A tryptophan in a loop near the target's C-terminus is the landmark of this site, which mixes aromatic and aliphatic side chains with polar loops. The target is a bacterial SRPBCC family protein, possibly a single domain of it.

Target sequence: MRISKISDNYRKSITSKIQLSFNVEHIWKAISKESNLELFHPYCKRNPILIWNDDGHEDEIHYMNGFVLKRKFVAWKKNVGYDLVIGNQKHEQSFVSWRLTEFEKPEICSLSISIYPYLFNLGLKFYDRIPFELYIRPKLSSYLDSVLGGLKWHLDNNKPTPKNHFGPHKWFS

The starting minibinder, 78 residues long: GLDLSILDSLSDDNFDRLERSAFQRLMFGEPPEYISSDGSEINTIDDDDVSDEERREIISFSARVLFRAFLRERRRSR

Backbone model:
Amino acid sequence: MRISKISDNYRKSITSKIQLSFNVEHIWKAISKESNLELFHPYCKRNPILIWNDDGHEDEIHYMNGFVLKRKFVAWKKNVGYDLVIGNQKHEQSFVSWRLTEFEKPEICSLSISIYPYLFNLGLKFYDRIPFELYIRPKLSSYLDSVLGGLKWHLDNNKPTPKNHFGPHKWFS
Amino acid sequence: GLDLSILDSLSDDNFDRLERSAFQRLMFGEPPEYISSDGSEINTIDDDDVSDEERREIISFSARVLFRAFLRERRRSR
Repeated sequence: MRISKISDNYRKSITSKIQLSFNVEHIWKAISKESNLELFHPYCKRNPILIWNDDGHEDEIHYMNGFVLKRKFVAWKKNVGYDLVIGNQKHEQSFVSWRLTEFEKPEICSLSISIYPYLFNLGLKFYDRIPFELYIRPKLSSYLDSVLGGLKWHLDNNKPTPKNHFGPHKWFS
Repeated sequence: GLDLSILDSLSDDNFDRLERSAFQRLMFGEPPEYISSDGSEINTIDDDDVSDEERREIISFSARVLFRAFLRERRRSR
């Protein structure tokens, strides 16, 4: 199911998935409320909102290492997911897509996060010089697995996920 | 371009900061940090002040930093 067509402009993505033993409405509430990343994202120190209402959603993620990114949500569909651009420059941003999919059993859902890196919109020549498949992809996959695992832990324990719960990450913590 | 041999002389902390900056630039469009020629300072480049040619050189340098980081990690893992 497509929420937006922005991903059509990107050539590569990194995707991680997790299975959650909760109904879709419960998971949606957890990933759609104000400052939600503070509760489950193991590398997020702060998640202040900028705009969070029926007219739109924008926030910041402040990582443990002091890195700050702005998230601007460009598609938003209750119980299905959302799409956002993330970055710190008005012209150079990565695209991120979160998707919920129900299983045949209504208390089991799949949640996926896909990152579409900005760097792959620059042209193919720079592609060959970047160790994407051997260095970047594995580390971003590990990052996404930790974010999804943090959400699962939060839901399973009904408590904020401890920071660096799955170990530190060299680019985010 | 920038002399890549300076990367081998950096302290681990300065290299890690440079790697983080290179990653941020390539993934999220952040201005990269750079190391002064003598290795004593880490500075940032304001993105509004760079030409298209300078931008391409910064991206190329960032890619080489990440490749060097990959090689350093492989050696530490052995």

Binder helix 2 lies against that tryptophan, W171, and the target's strands, while helix 3 meets target P131 and Y135. All structures and binding outcomes here are computed predictions, not measurements. Each design is built from and compared with the reference, the best design so far.

Problem. How does G29N, in the loop after binder helix 2, compare with the start?

Solution. It ranks higher and becomes the reference. Glycine only grazes target E92, whereas asparagine hydrogen-bonds to target Y118 and the E92 backbone, and uses its own backbone to bond with target N88. These polar links probably outweigh a lost backbone bond between binder L26 and target L119.

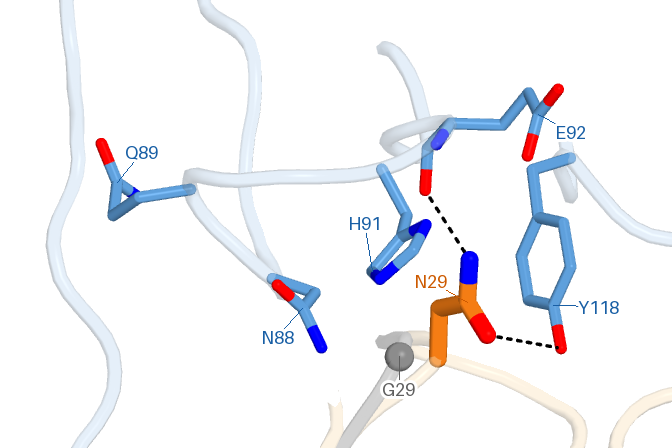
G29N is shown with the old side chain gray, the new one orange, and target residues including N88, E92 and Y118 blue. Here and below, any dashes link polar atoms that lie close in one sampled model; only those that persist from model to model count as bonds in the text.

Problem. What follows from F28E + E73D, in binder helices 2 and 3?

Solution. The design is predicted to bind far worse. Binder F28 rests on target F67, L69 and I86, of which glutamate retains only F67. The shorter D73 loses the salt bridge to target K139, and the binder shifts. Putting charge on a hydrophobic patch is the likelier cause, though neither replacement is tested alone.

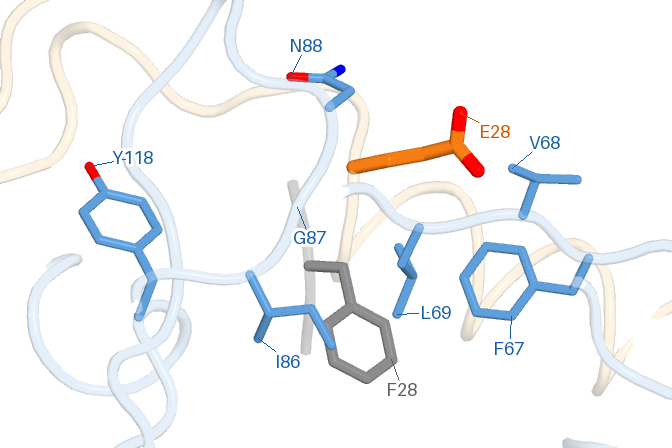
F28E appears beside target F67, L69, I86 and N88.

Problem. How does D48R + E73M, in a binder loop and helix 3, fare?

Solution. It is computed to be unfavorable. Reversing the charge at binder position 48 removes a salt bridge to target K90. M73 still touches target Y135 but cannot pair with K139. Either loss could contribute.

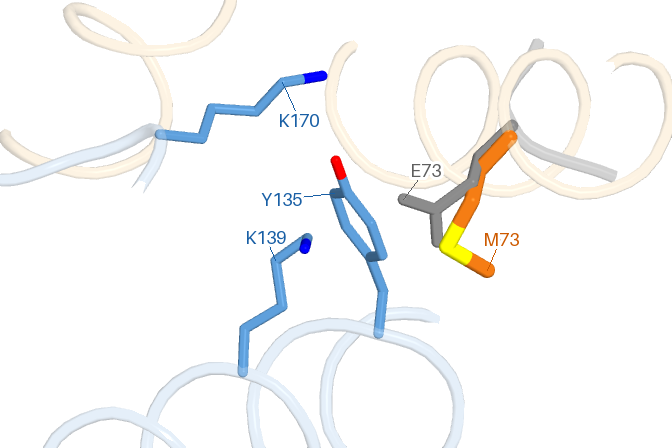
E73M is drawn with target Y135, K139 and K170.

Problem. What is the effect of S60A in binder helix 3?

Solution. The ranking is essentially unchanged, and the reference keeps serine. S60 only brushes target Y127 and alanine makes no lasting contact, so the hydroxyl seems to add little in this background.

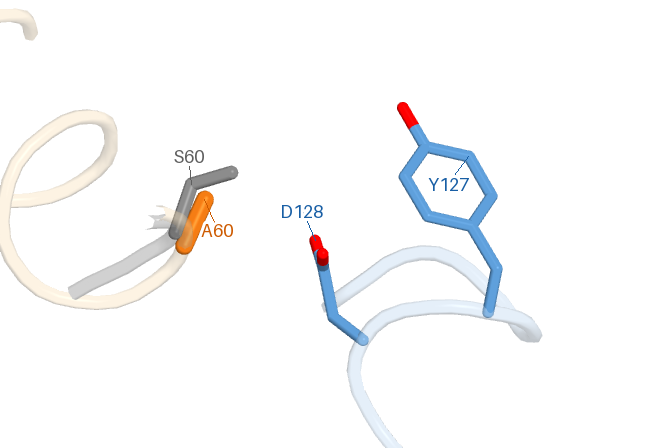
S60A is shown near target Y127 and D128.

Problem. Where does F23I + F61Y, in binder helices 2 and 3, rank?

Solution. This is a better predicted binder, and both replacements join N29 in the reference. F23 lies against target L140, W171 and F172, while the smaller, branched isoleucine touches I136 and W171. Binder E19 also gains packing against W171. Position 61 has no stable target contact before or after, so a better fit at 23 is plausible, but the effects are not separated.

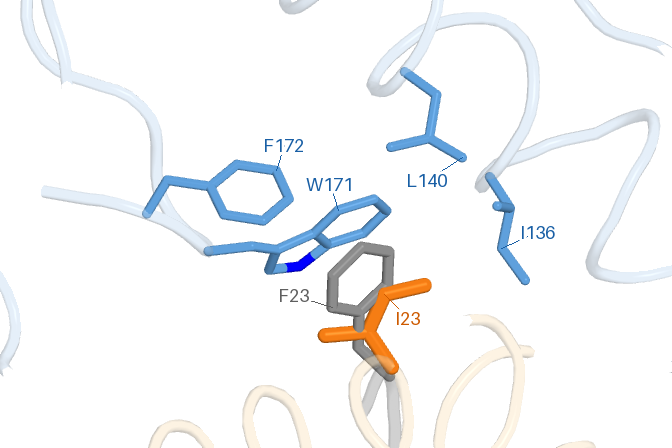
F23I appears among target I136, L140, W171 and F172.

Problem. What happens when N29G returns glycine to the binder loop in this background?

Solution. The design ranks lower. Glycine makes a backbone hydrogen bond with target E92, but its position no longer bonds to target N88 or Y118. Binder R25 also loses its bond to Y118, suggesting that asparagine organizes its neighbors too.

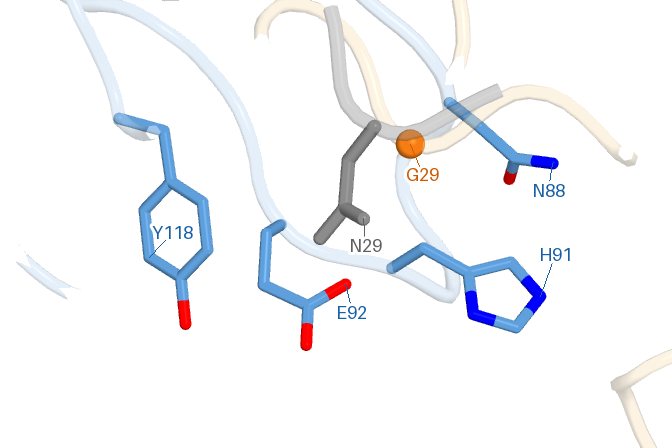
N29G is drawn with target N88, H91, E92 and Y118.

Problem. How does the binder respond to E30Q + F67P, in that loop and helix 3?

Solution. The pair is predicted to be damaging. Binder Q30 keeps its contact with the target's F67 and adds L69, while binder P67 still meets target P131. These local contacts do not explain the decline. Proline lacks a backbone NH and may distort helix 3, where S60 and A63 lose the contacts with target D128 that they make in the current reference.

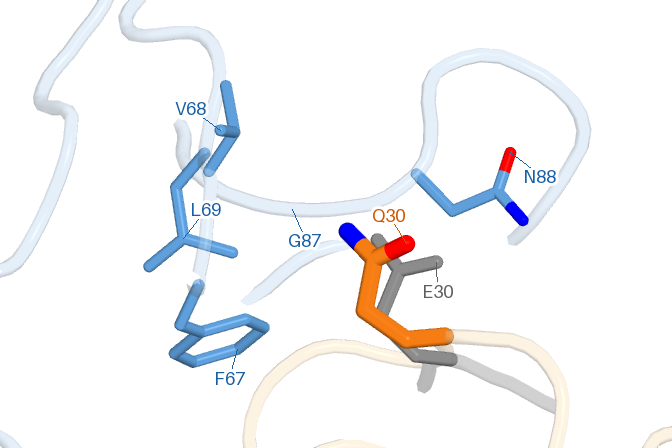
E30Q is shown beside target F67, L69 and N88.

Problem. What does F67P + F70Y do, with both replacements in binder helix 3?

Solution. It ranks far lower. P67 still touches target P131, and Y70 keeps target L134 and Y135, but binder I23, M27 and F28 each lose some packing. Proline is again a suspect, and the added hydroxyl may suit this nonpolar surface poorly, although neither is isolated.

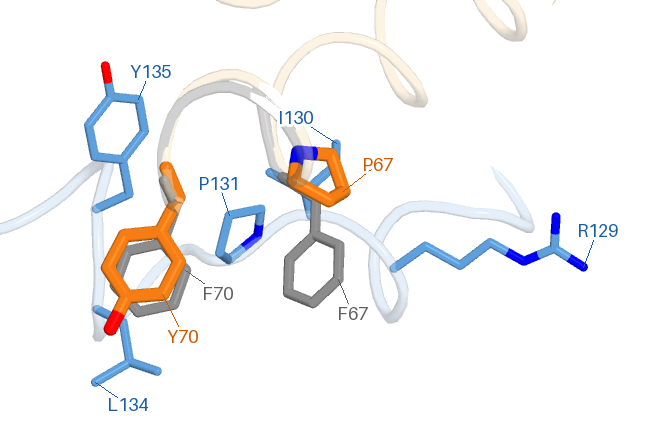
F67P + F70Y appears with target P131, L134 and Y135.

Problem. How does R55K, in binder helix 3, compare with the reference?

Solution. It is predicted to be tolerated, with no clear gain, and is not carried forward. Lysine loses arginine's packing against target H91 but preserves the hydrogen bond, so either long, positive donor seems to serve.

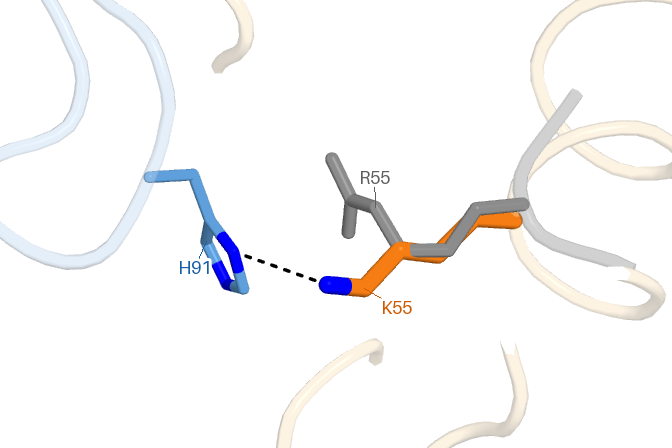
R55K is drawn next to target H91.

Problem. What comes of N29L in the binder loop?

Solution. The result is a far poorer predicted binder. Leucine nestles against target H91, E92 and Y118, but asparagine's hydrogen bonds disappear, as does the bond from binder R25 to Y118. Nonpolar bulk of similar size apparently cannot substitute for them.

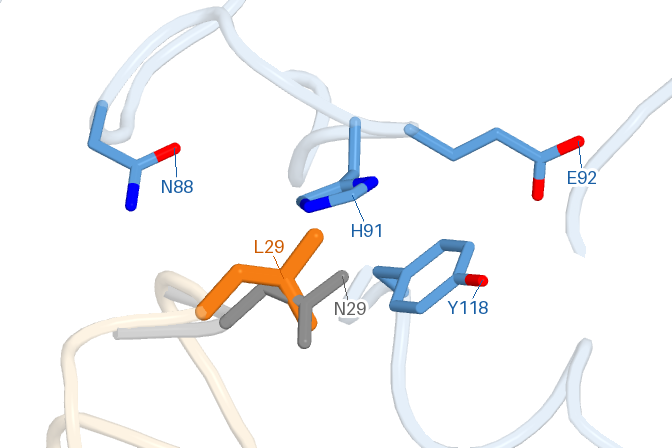
N29L is shown among target N88, H91, E92 and Y118.

Problem. How does R64Y, in binder helix 3, affect the prediction?

Solution. The replacement is computed to be unfavorable. Arginine lies along target Y127 and forms a salt bridge with D128, whereas tyrosine finds no lasting partner. Binder S60 and A63 also let go of D128, so arginine's reach and charge probably secure this stretch.

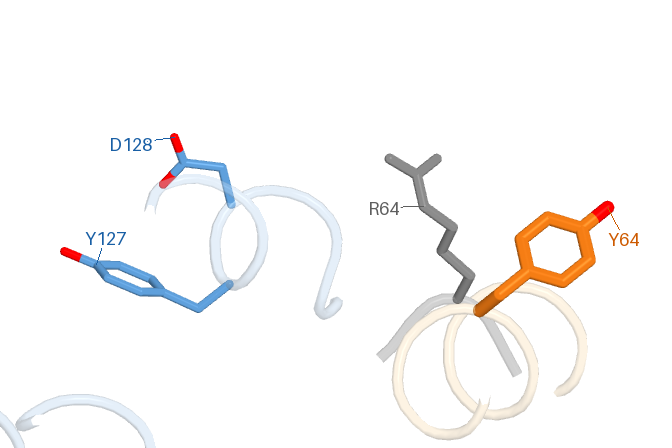
R64Y appears near target Y127 and D128.

Problem. What is expected of E19L + Q24M, both in binder helix 2?

Solution. This design is predicted to bind far worse. E19 hydrogen-bonds to target Y135 and W171 and pairs with the charge of K170, while leucine merely touches K170. Binder M24 keeps target F67 and adds L69. Losing the glutamate network is the likely cost, though the pairing leaves that unproven.

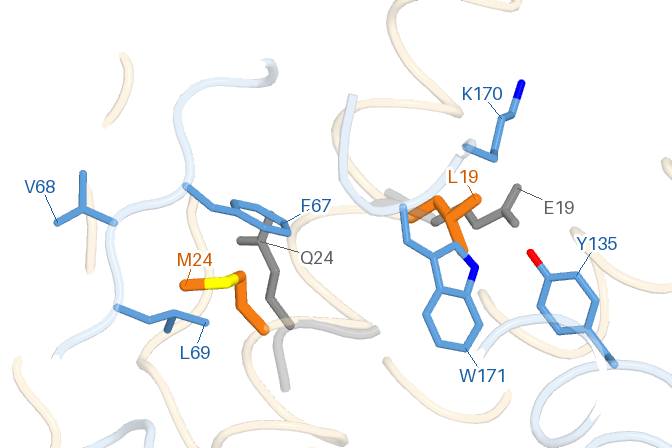
E19L + Q24M is drawn with target F67, L69, Y135, K170 and W171.

Problem. Where does E73I, in binder helix 3, rank?

Solution. It is about level with the reference, which stays unchanged. Isoleucine retains packing against target Y135 without the salt bridge to K139. That bridge thus looks dispensable, which points toward F28E and D48R as the main liabilities in the earlier pairs.

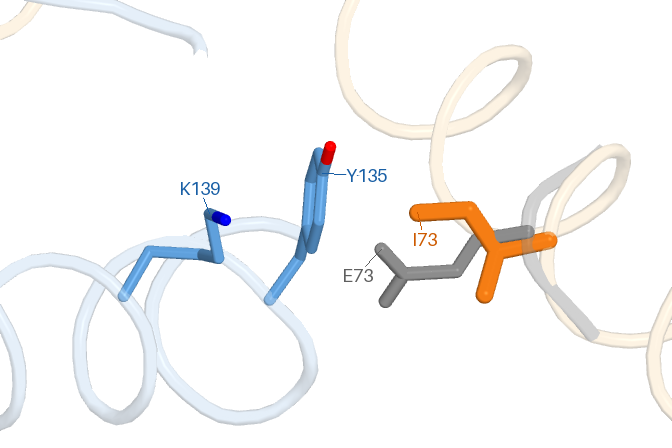
E73I is shown beside target Y135 and K139.

Problem. How does M27L + L66F, in binder helices 2 and 3, fare?

Solution. It ranks lower. L27 keeps methionine's contacts with target S94, P117 and L140 and adds W171. F66 spreads beyond target Y135 and I136 to I130, P131 and W171. However, binder E19 loses packing against Y135 and W171, and binder I23 against I136, so one or both new side chains may crowd their neighbors.

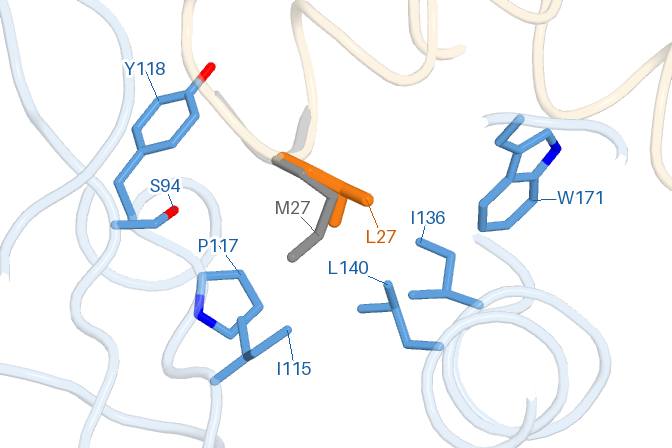
M27L appears with target S94, P117, L140 and W171.

Problem. What follows from R55A + R56E in binder helix 3?

Solution. The combination is predicted to be damaging. Alanine gives up the hydrogen bond and packing with target H91, while E56 leaves target L124 and only skims F126. Contacts with target Y127 and D128 are lost farther along the helix. Long, positive side chains seem useful here, but either replacement could be responsible.

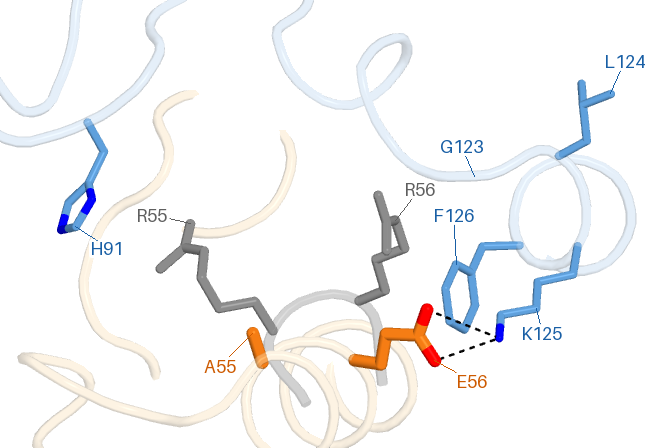
R55A + R56E is drawn with target H91, L124 and F126.

The best design overall carries F23I + G29N + F61Y and ranks far higher than the start, with a confidently predicted interface: GLDLSILDSLSDDNFDRLERSAIQRLMFNEPPEYISSDGSEINTIDDDDVSDEERREIISYSARVLFRAFLRERRRSR

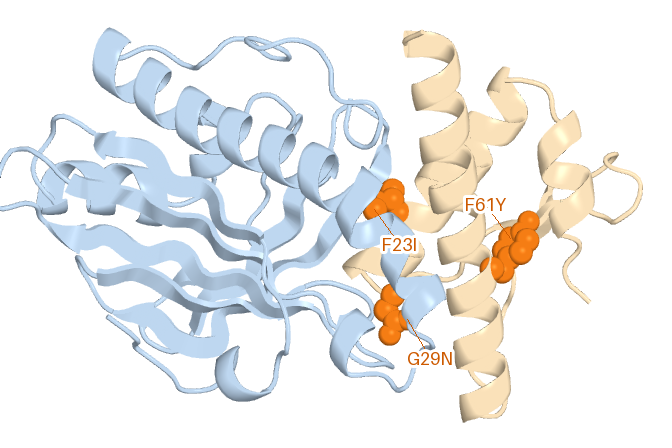
The final complex shows the target in pale blue and the binder in pale orange, with side chains that differ from the start as orange spheres.

The predictions favor a hydrophobic center flanked by specific polar contacts. The clearest preference is for asparagine at binder position 29, bonding to target N88, E92 and Y118. Arginine at 64, paired with target D128, also has direct support. Paired replacements suggest keeping an aromatic residue at 28 against target F67, L69 and I86, glutamate at 19 beside target Y135, K170 and W171, and an acid at 48 for target K90. They also favor binder I23 together with Y61. Binder position 55 accepts arginine or lysine, and 73 accepts glutamate or isoleucine against target Y135.

The predictions disfavor glycine or leucine at binder position 29 and tyrosine at 64. Less directly, they argue against charge at 28, proline within helix 3, removing both positive side chains at 55 and 56, and crowding target W171.